# Mutating a minibinder against an Hpt domain-containing protein

The target is an Hpt domain-containing protein from Bacteroidota.

Target sequence: MIVDLSYLRENTGNDPDVLRELAGIFISQVQELNQSMQESLKLRDWDQLARQAHKAKTTVAIMGLHGLAQKLKQLELDILSGKDEDLYAECVSAFLQTSQQAIDELHKLIPDLSLKNT

Starting minibinder: MKFALYINVFAINKKLAKHAEDFKPALKNENYEKAKEFIRKAVIDVIKEAGEEIDEEEVDDLVDFLFEFYLRRYRRYIKKLLQ

Folding the sequences together gives this model.
């Protein structure tokens, strides 16, 4: 399990509504990044991919996913320096797979996450 | 990574509450630049209290994320009360 619920509860002051809203924003942003990063890969738009990696880094770091944030920082740096271009798709795929695992864990840990009017 | 990993939304809420008379009207009047300025002050205060270095790019990113958070909560709550 890569989601640290104790970290998230502490950072939200043990307020379940705040926690649920932060998790909801994370899920929404990951879904948007999933589409936009794959489009940038297809178009070979490296400037956009670097910006998307930068945004993804912030998003996962706020949720306490520090290892994933470090990998996204490295991807951003590699793109900006023009290094390891042949690995970008694999790095994006790994980010999306790990982020999906985090989303699945959040749904298990926060029972009413999908229900906005509980 | 020197990212502000220990930024606590609860701590930011407490700092921002000290400016409620200015922050809430900024959101109400859709003065989003001013609303972000208050969020930025709160974020910087929390980072300084934690003894961490200020990184302007990381602060900007955090402010943008938190602005979406506060705007969503404000719109949902105030829309029900004020129409």
């Amino acid at each position: 399990m890569i989601v640290d619920l104790s970290y998230l509860r502490e950072n939200t002051g043990n307020d379940p509504d705040v926690l649920r809203e932060l998790a909801g924003i994370f899920i929404s942003q990951v879904q948007e990044l999933n589409q936009s990063m794959q489009e940038s890969l297809k178009l070979r738009d490296w400037d956009q991919l670097a910006r998307q990696a930068h945004k993804a880094k912030t998003t996962v770091a706020i949720m306490g996913l520090h290892g994933l944030a470090q990998k996204l920082k490295q991807l951003e740096l590699d793109i900006l320096s023009g290094k390891d271009e042949d690995l970008y798709a694999e790095c994006v795929s790994a980010f999306l797979q790990t982020s999906q695992q985090a989303i699945d864990e959040l749904h298990k840990l926060i029972p009413d996450l999908s229900l906005k009017n509980t | 990574m020197k990212f502000a990993l220990y930024i606590n939304v609860f701590a930011i809420n407490k700092k921002l509450a000290k400016h409620a008379e200015d922050f809430k009207p900024a959101l109400k009047n859709e003065n989003y630049e001013k609303a972000k300025e208050f969020i930025r002050k709160a974020v910087i205060d929390v980072i300084k209290e934690a003894g961490e270095e200020i990184d302007e790019e990381e602060v900007d990113d955090l402010v943008d994320f938190l602005f979406e958070f506060y705007l969503r909560r404000y719109r949902r709550y105030i829309k029900k009360l004020l129409q």

All structures and mutation effects here are computed predictions, not experimental measurements.

## F10R and F69V

With F10R and F69V, predicted affinity stays about level, so the starting design remains the current lead. Binder position 10 keeps its backbone hydrogen bond to target N11, an interaction that needs no particular side chain. On binder helix 3, the smaller V69 loses target V18 but still rests against E21, L22 and I25.

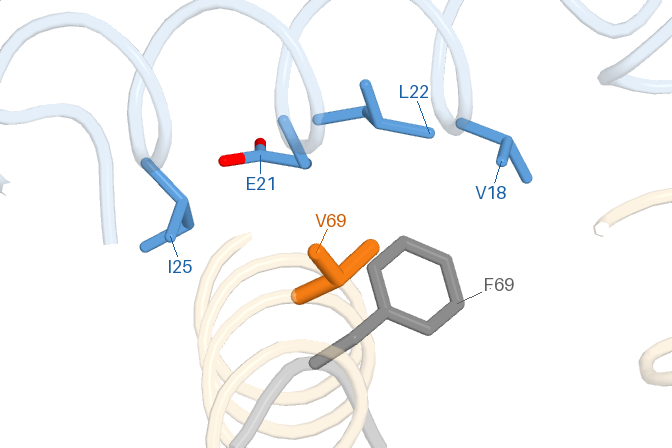
F69V beside target V18, E21, L22 and I25, with the old side chain gray, the new one orange and target residues blue. Only one of the repeated predictions is pictured each time, with dashes for its possible hydrogen bonds; a bond that most other predictions lack is treated as absent in the text.

## Y6H, E57Q and R75K

Engineered into the current lead, Y6H, E57Q and R75K are predicted to roughly preserve binding, and are not kept. Binder positions 6 and 75 make no lasting target contact before or after. On helix 3, Q57 settles against target H54, which the glutamate only grazes.

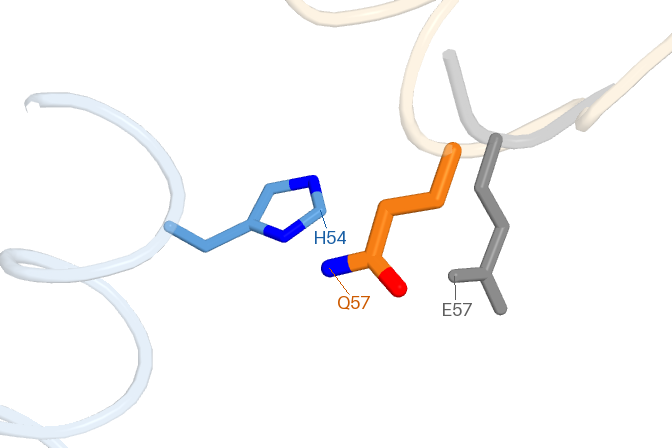
E57Q beside target H54.

## D45E and Y74F

For D45E and Y74F, computed binding is essentially unchanged, and the lead stays. These conservative mutations, on binder helices 2 and 3, involve residues with no steady hold on the target in either form.

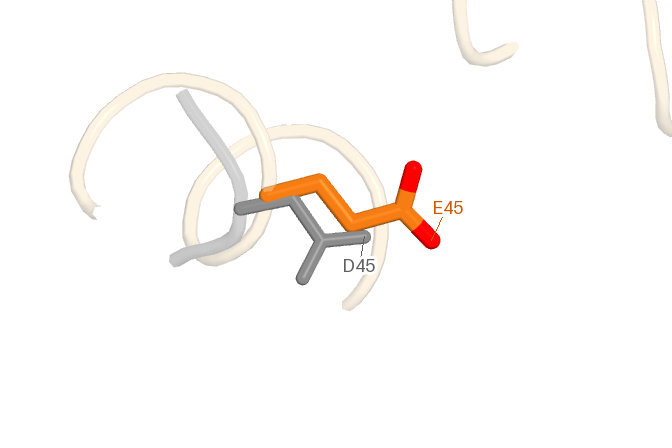
D45E, with no target residue close enough to draw.

## E57T, F69W and R73H

With E57T, F69W and R73H, predicted affinity drops sharply, and the variant is discarded. No reliable pose emerges, so its contacts cannot be read. In the lead, binder F69 lies on target V18, E21, L22 and I25, and binder R73 on E21. Tryptophan may be too bulky there, but any of these mutations could be responsible.

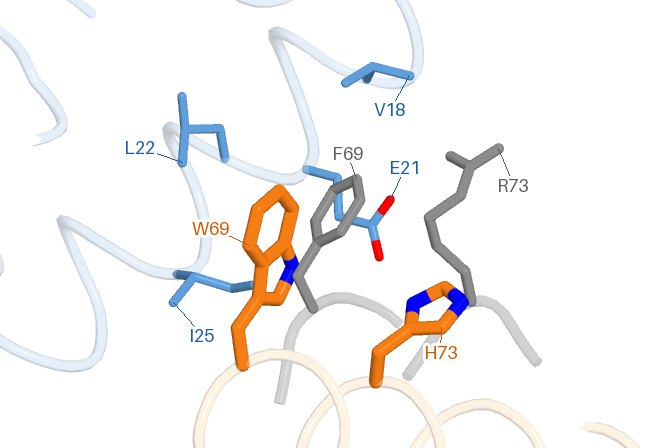
F69W and R73H beside target V18, E21, L22 and I25.

## M1N and F69V

Introduced into the lead, M1N and F69V are predicted to loosen binding, and are set aside. The binder's N-terminal methionine lies against target K57, A69 and K73, whereas the shorter, polar asparagine finds no stable partner. Binder V69 now reaches only target I25, and binder E68 loses its hydrogen bond to target Q29. Since the earlier F69V variant holds level, losing methionine's packing may matter in this pose.

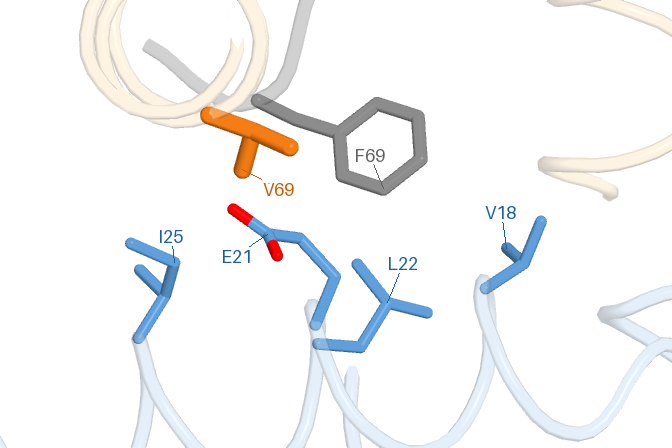
F69V beside target V18, E21, L22 and I25.

## F10N, E57Q and F69V

For F10N, E57Q and F69V, computed binding improves, and this variant becomes the current lead. Binder N10 keeps the backbone bond to target N11 and packs against it in place of G13. Binder Q57 meets target H54, and binder V69 covers target E21, L22 and I25.

The binder's N-terminal loop also rearranges: L5 leaves target Y7, A61 and H66 for A69, while binder Y6 and I7 pick up target H66 and T58, respectively. F10N is the only mutation not already seen in a neutral variant, but the gain could depend on the combination.

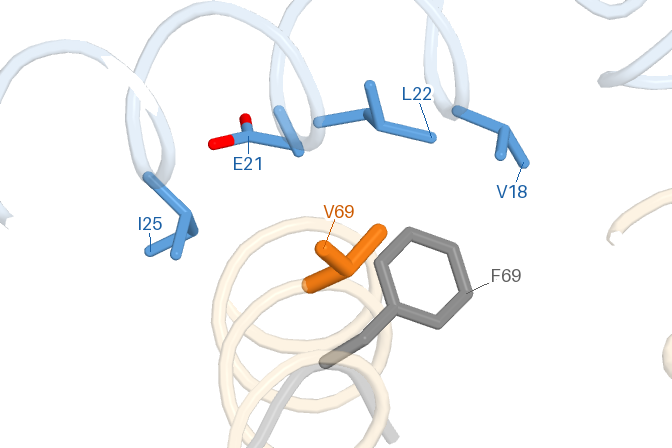
F69V beside target V18, E21, L22 and I25.

## I7K and N10R

With I7K and N10R, predicted affinity falls steeply, and the lead stands. The variant has no dependable pose. In the lead, binder I7 nestles against target T58, A61 and I62, a largely nonpolar patch where burying lysine would be costly. Arginine at binder position 10 is tolerated in an earlier variant, so I7K is the likelier cause.

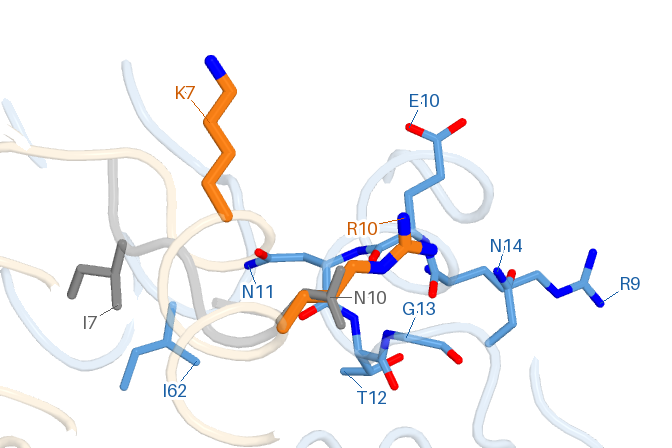
I7K and N10R, laid onto the earlier design's pose, near target E10, N11, T12, G13 and I62.

## V9A, N10H and R73E

Built into the lead, V9A, N10H and R73E are predicted to weaken binding greatly, and are dropped. The backbone bonds to target N11 survive, but binder A9 loses valine's contact with target L22 and touches I62 instead. Binder R73 forms a salt bridge with target D15 in the lead, and glutamate puts a like charge there. Repulsion and reduced hydrophobic packing may both contribute.

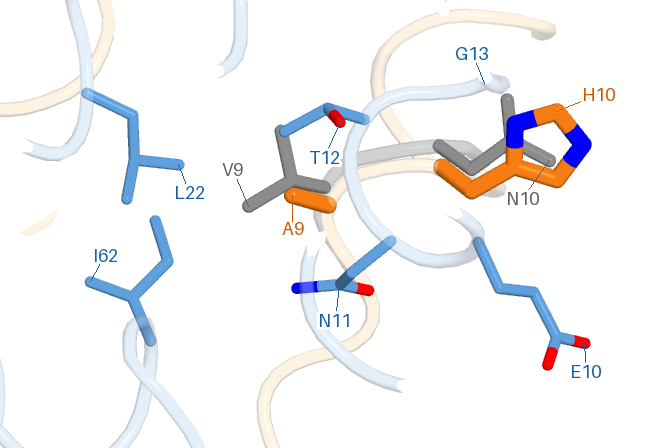
N10H and V9A near target N11, G13, L22 and I62.

## Q57W and R72M

For Q57W and R72M, computed binding is weaker, so neither is kept. Binder W57 still lies against target H54 and adds a backbone hydrogen bond. On the same helix, however, M72 only brushes target E21 and I25, where arginine packs. That lost packing may outweigh the new bond.

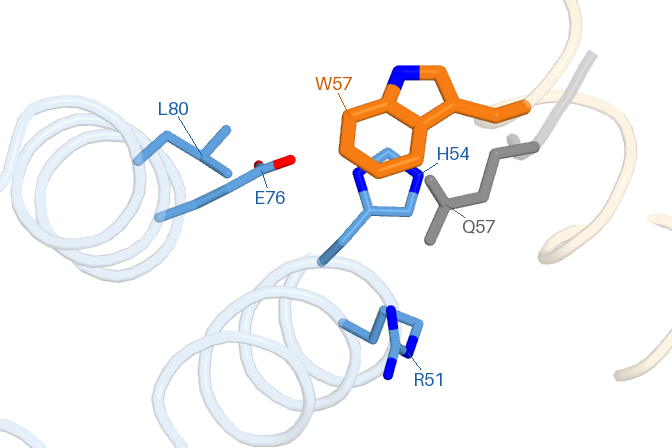
Q57W near target R51, H54, E76 and L80.

## E68K and R73L

With E68K and R73L, predicted affinity rises, giving a new lead. Binder L73 gives up the salt bridge to target D15 but lies across D17, V18 and E21, offering V18 a nonpolar partner. Binder R72 gains a salt bridge to target E21, which may compensate. Binder K68 stays on target I25 but sits near the like-charged target K55, so its contacts show no obvious benefit.

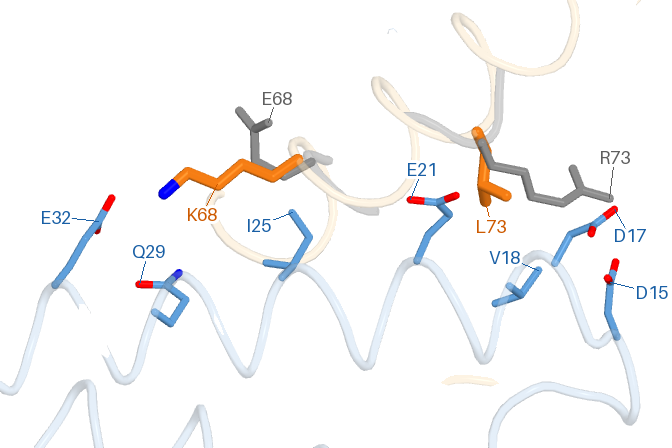
R73L and E68K near target D15, D17, V18, E21, I25 and Q29.

## M1E and K79T

Added to the lead, M1E and K79T leave modelled binding about the same, and are not retained. By this stage binder M1 has no persistent target contact to lose, and glutamate makes none. Binder position 79, late in helix 3, is likewise unengaged.

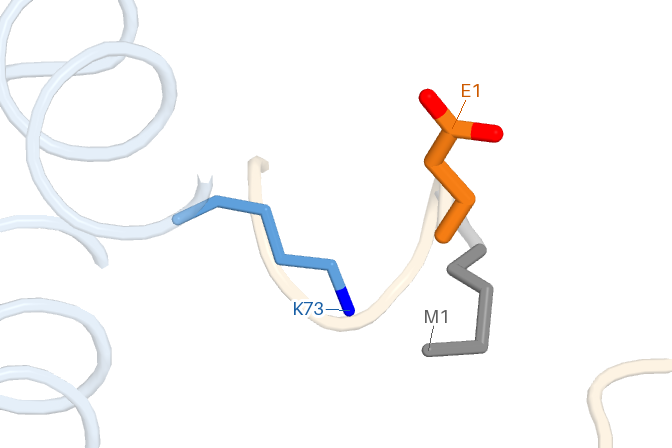
M1E near target K73.

## M1S and E58D

For M1S and E58D, computed binding is stronger, and the variant takes over as lead. Binder E58 only skims target H54 and T58, whereas D58 hydrogen-bonds to target H54 and forms a salt bridge with target K57. The shorter side chain seems to place the same charge more accurately. Binder S1 merely grazes target K73, making E58D the more plausible source of the gain, though it is not tested alone.

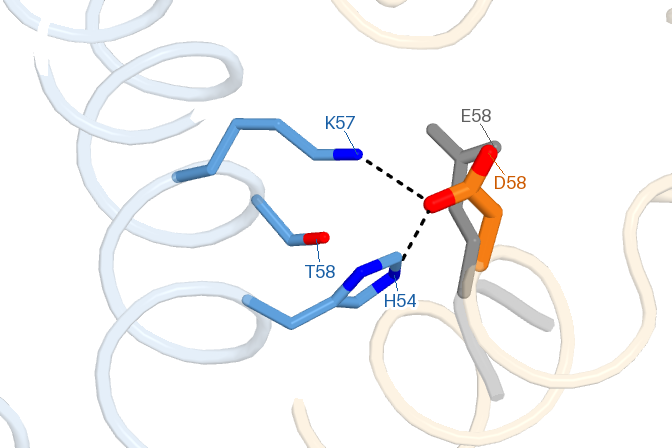
E58D beside target H54, K57 and T58.

## Q57D, R72V and L73N

With Q57D, R72V and L73N, predicted affinity is much lower, and the lead is unchanged. Binder D57 still touches target H54. Binder V72, however, loses both the salt bridge to target E21 and the packing on I25. Binder N73 leaves target V18 and hardly reaches D17 and E21. Together these losses probably loosen this end of helix 3.

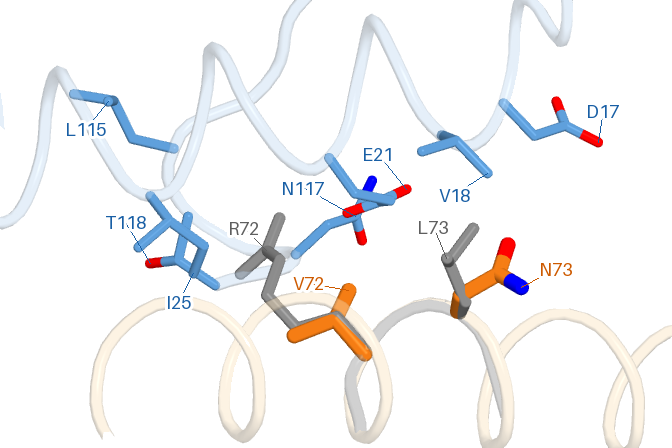
R72V and L73N near target D17, V18, E21 and I25.

## A4P, A50Q and L82N

Engineered into the lead, A4P, A50Q and L82N are expected to leave binding much as it is, and are not adopted. In the binder's loop, proline gives up only alanine's glancing contact with target K57 and A61. Binder positions 50 and 82 have no steady target partner either way.

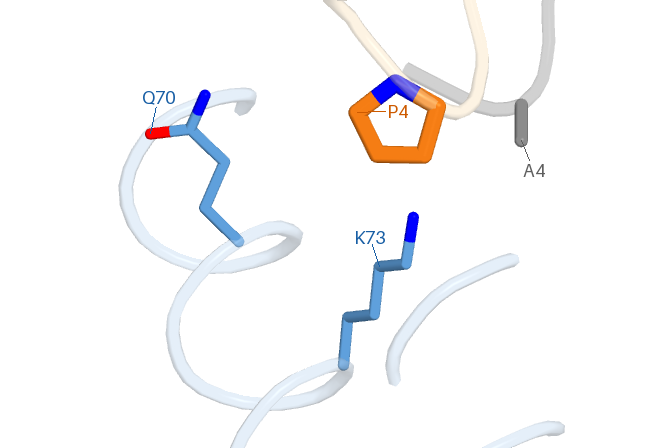
A4P near target Q70 and K73, with the old binder laid onto the new pose.

## D58F and L62F

For D58F and L62F, computed binding weakens, and both are left behind. Binder F58 packs against target T58 but cannot reproduce aspartate's hydrogen bond to H54 or its salt bridge to K57. Binder F62 touches target I62 just as leucine does. The missing polar interactions are the likelier explanation.

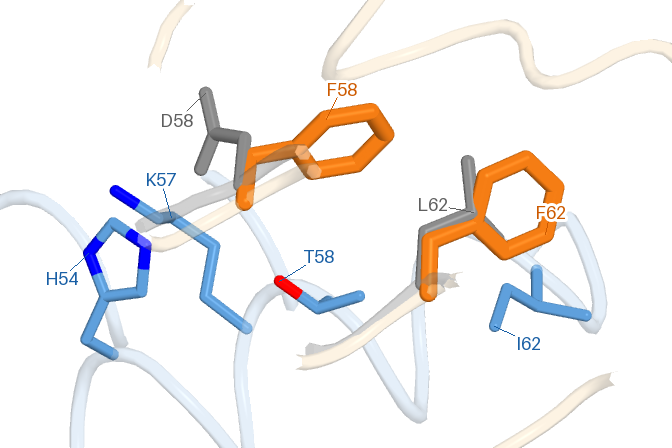
D58F and L62F beside target H54, K57, T58 and I62.

## I7V and K80R

With I7V and K80R, predicted affinity is roughly flat, and the lead stays. Binder V7, still branched and nonpolar, keeps the backbone bond to target N11 and the packing on target A61 and I62. Binder R80 makes only marginal contact with target D17.

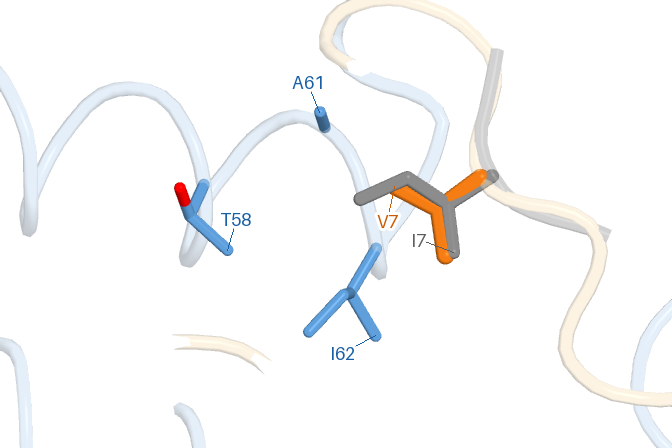
I7V beside target T58, A61 and I62.

## What the predictions favor

The best design carries M1S, F10N, E57Q, E58D, E68K, F69V and R73L. Its modelled interface is confident, and it is predicted to bind far better than the starting design.

Final minibinder: SKFALYINVNAINKKLAKHAEDFKPALKNENYEKAKEFIRKAVIDVIKEAGEEIDEQDVDDLVDFLFKVYLRLYRRYIKKLLQ

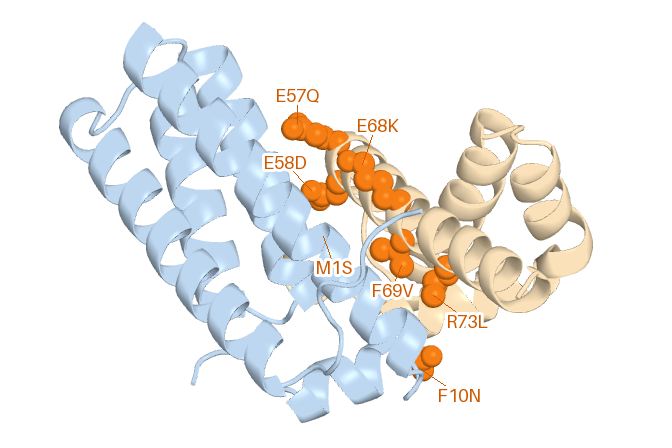
The final complex, with the target pale blue, the binder pale orange and side chains that differ from the start as orange spheres.

Binder positions 7, 9 and 10 grip target N11 through backbone hydrogen bonds. Here the predictions favor branched nonpolar side chains at 7 and 9, facing target A61, I62 and L22, and accept asparagine at 10.

Helix 3 supplies a hydrophobic core. Binder L62 and F65 meet target I62, with F65 also covering I25 and F26. Valine suffices at binder position 69, against target L22 and I25, and leucine suits position 73, over target V18.

Matched polar groups flank this core. The favored arrangement has binder Q57 against target H54, binder D58 engaging target H54 and K57, and binder R72 and R76 paired with target E21.

Although no mutation is tested alone, the predictions argue against lysine at binder position 7, tryptophan at 69, an acid or a small polar residue at 73, and giving up the charge at 58 or 72. Mutations away from the interface bring little predicted change.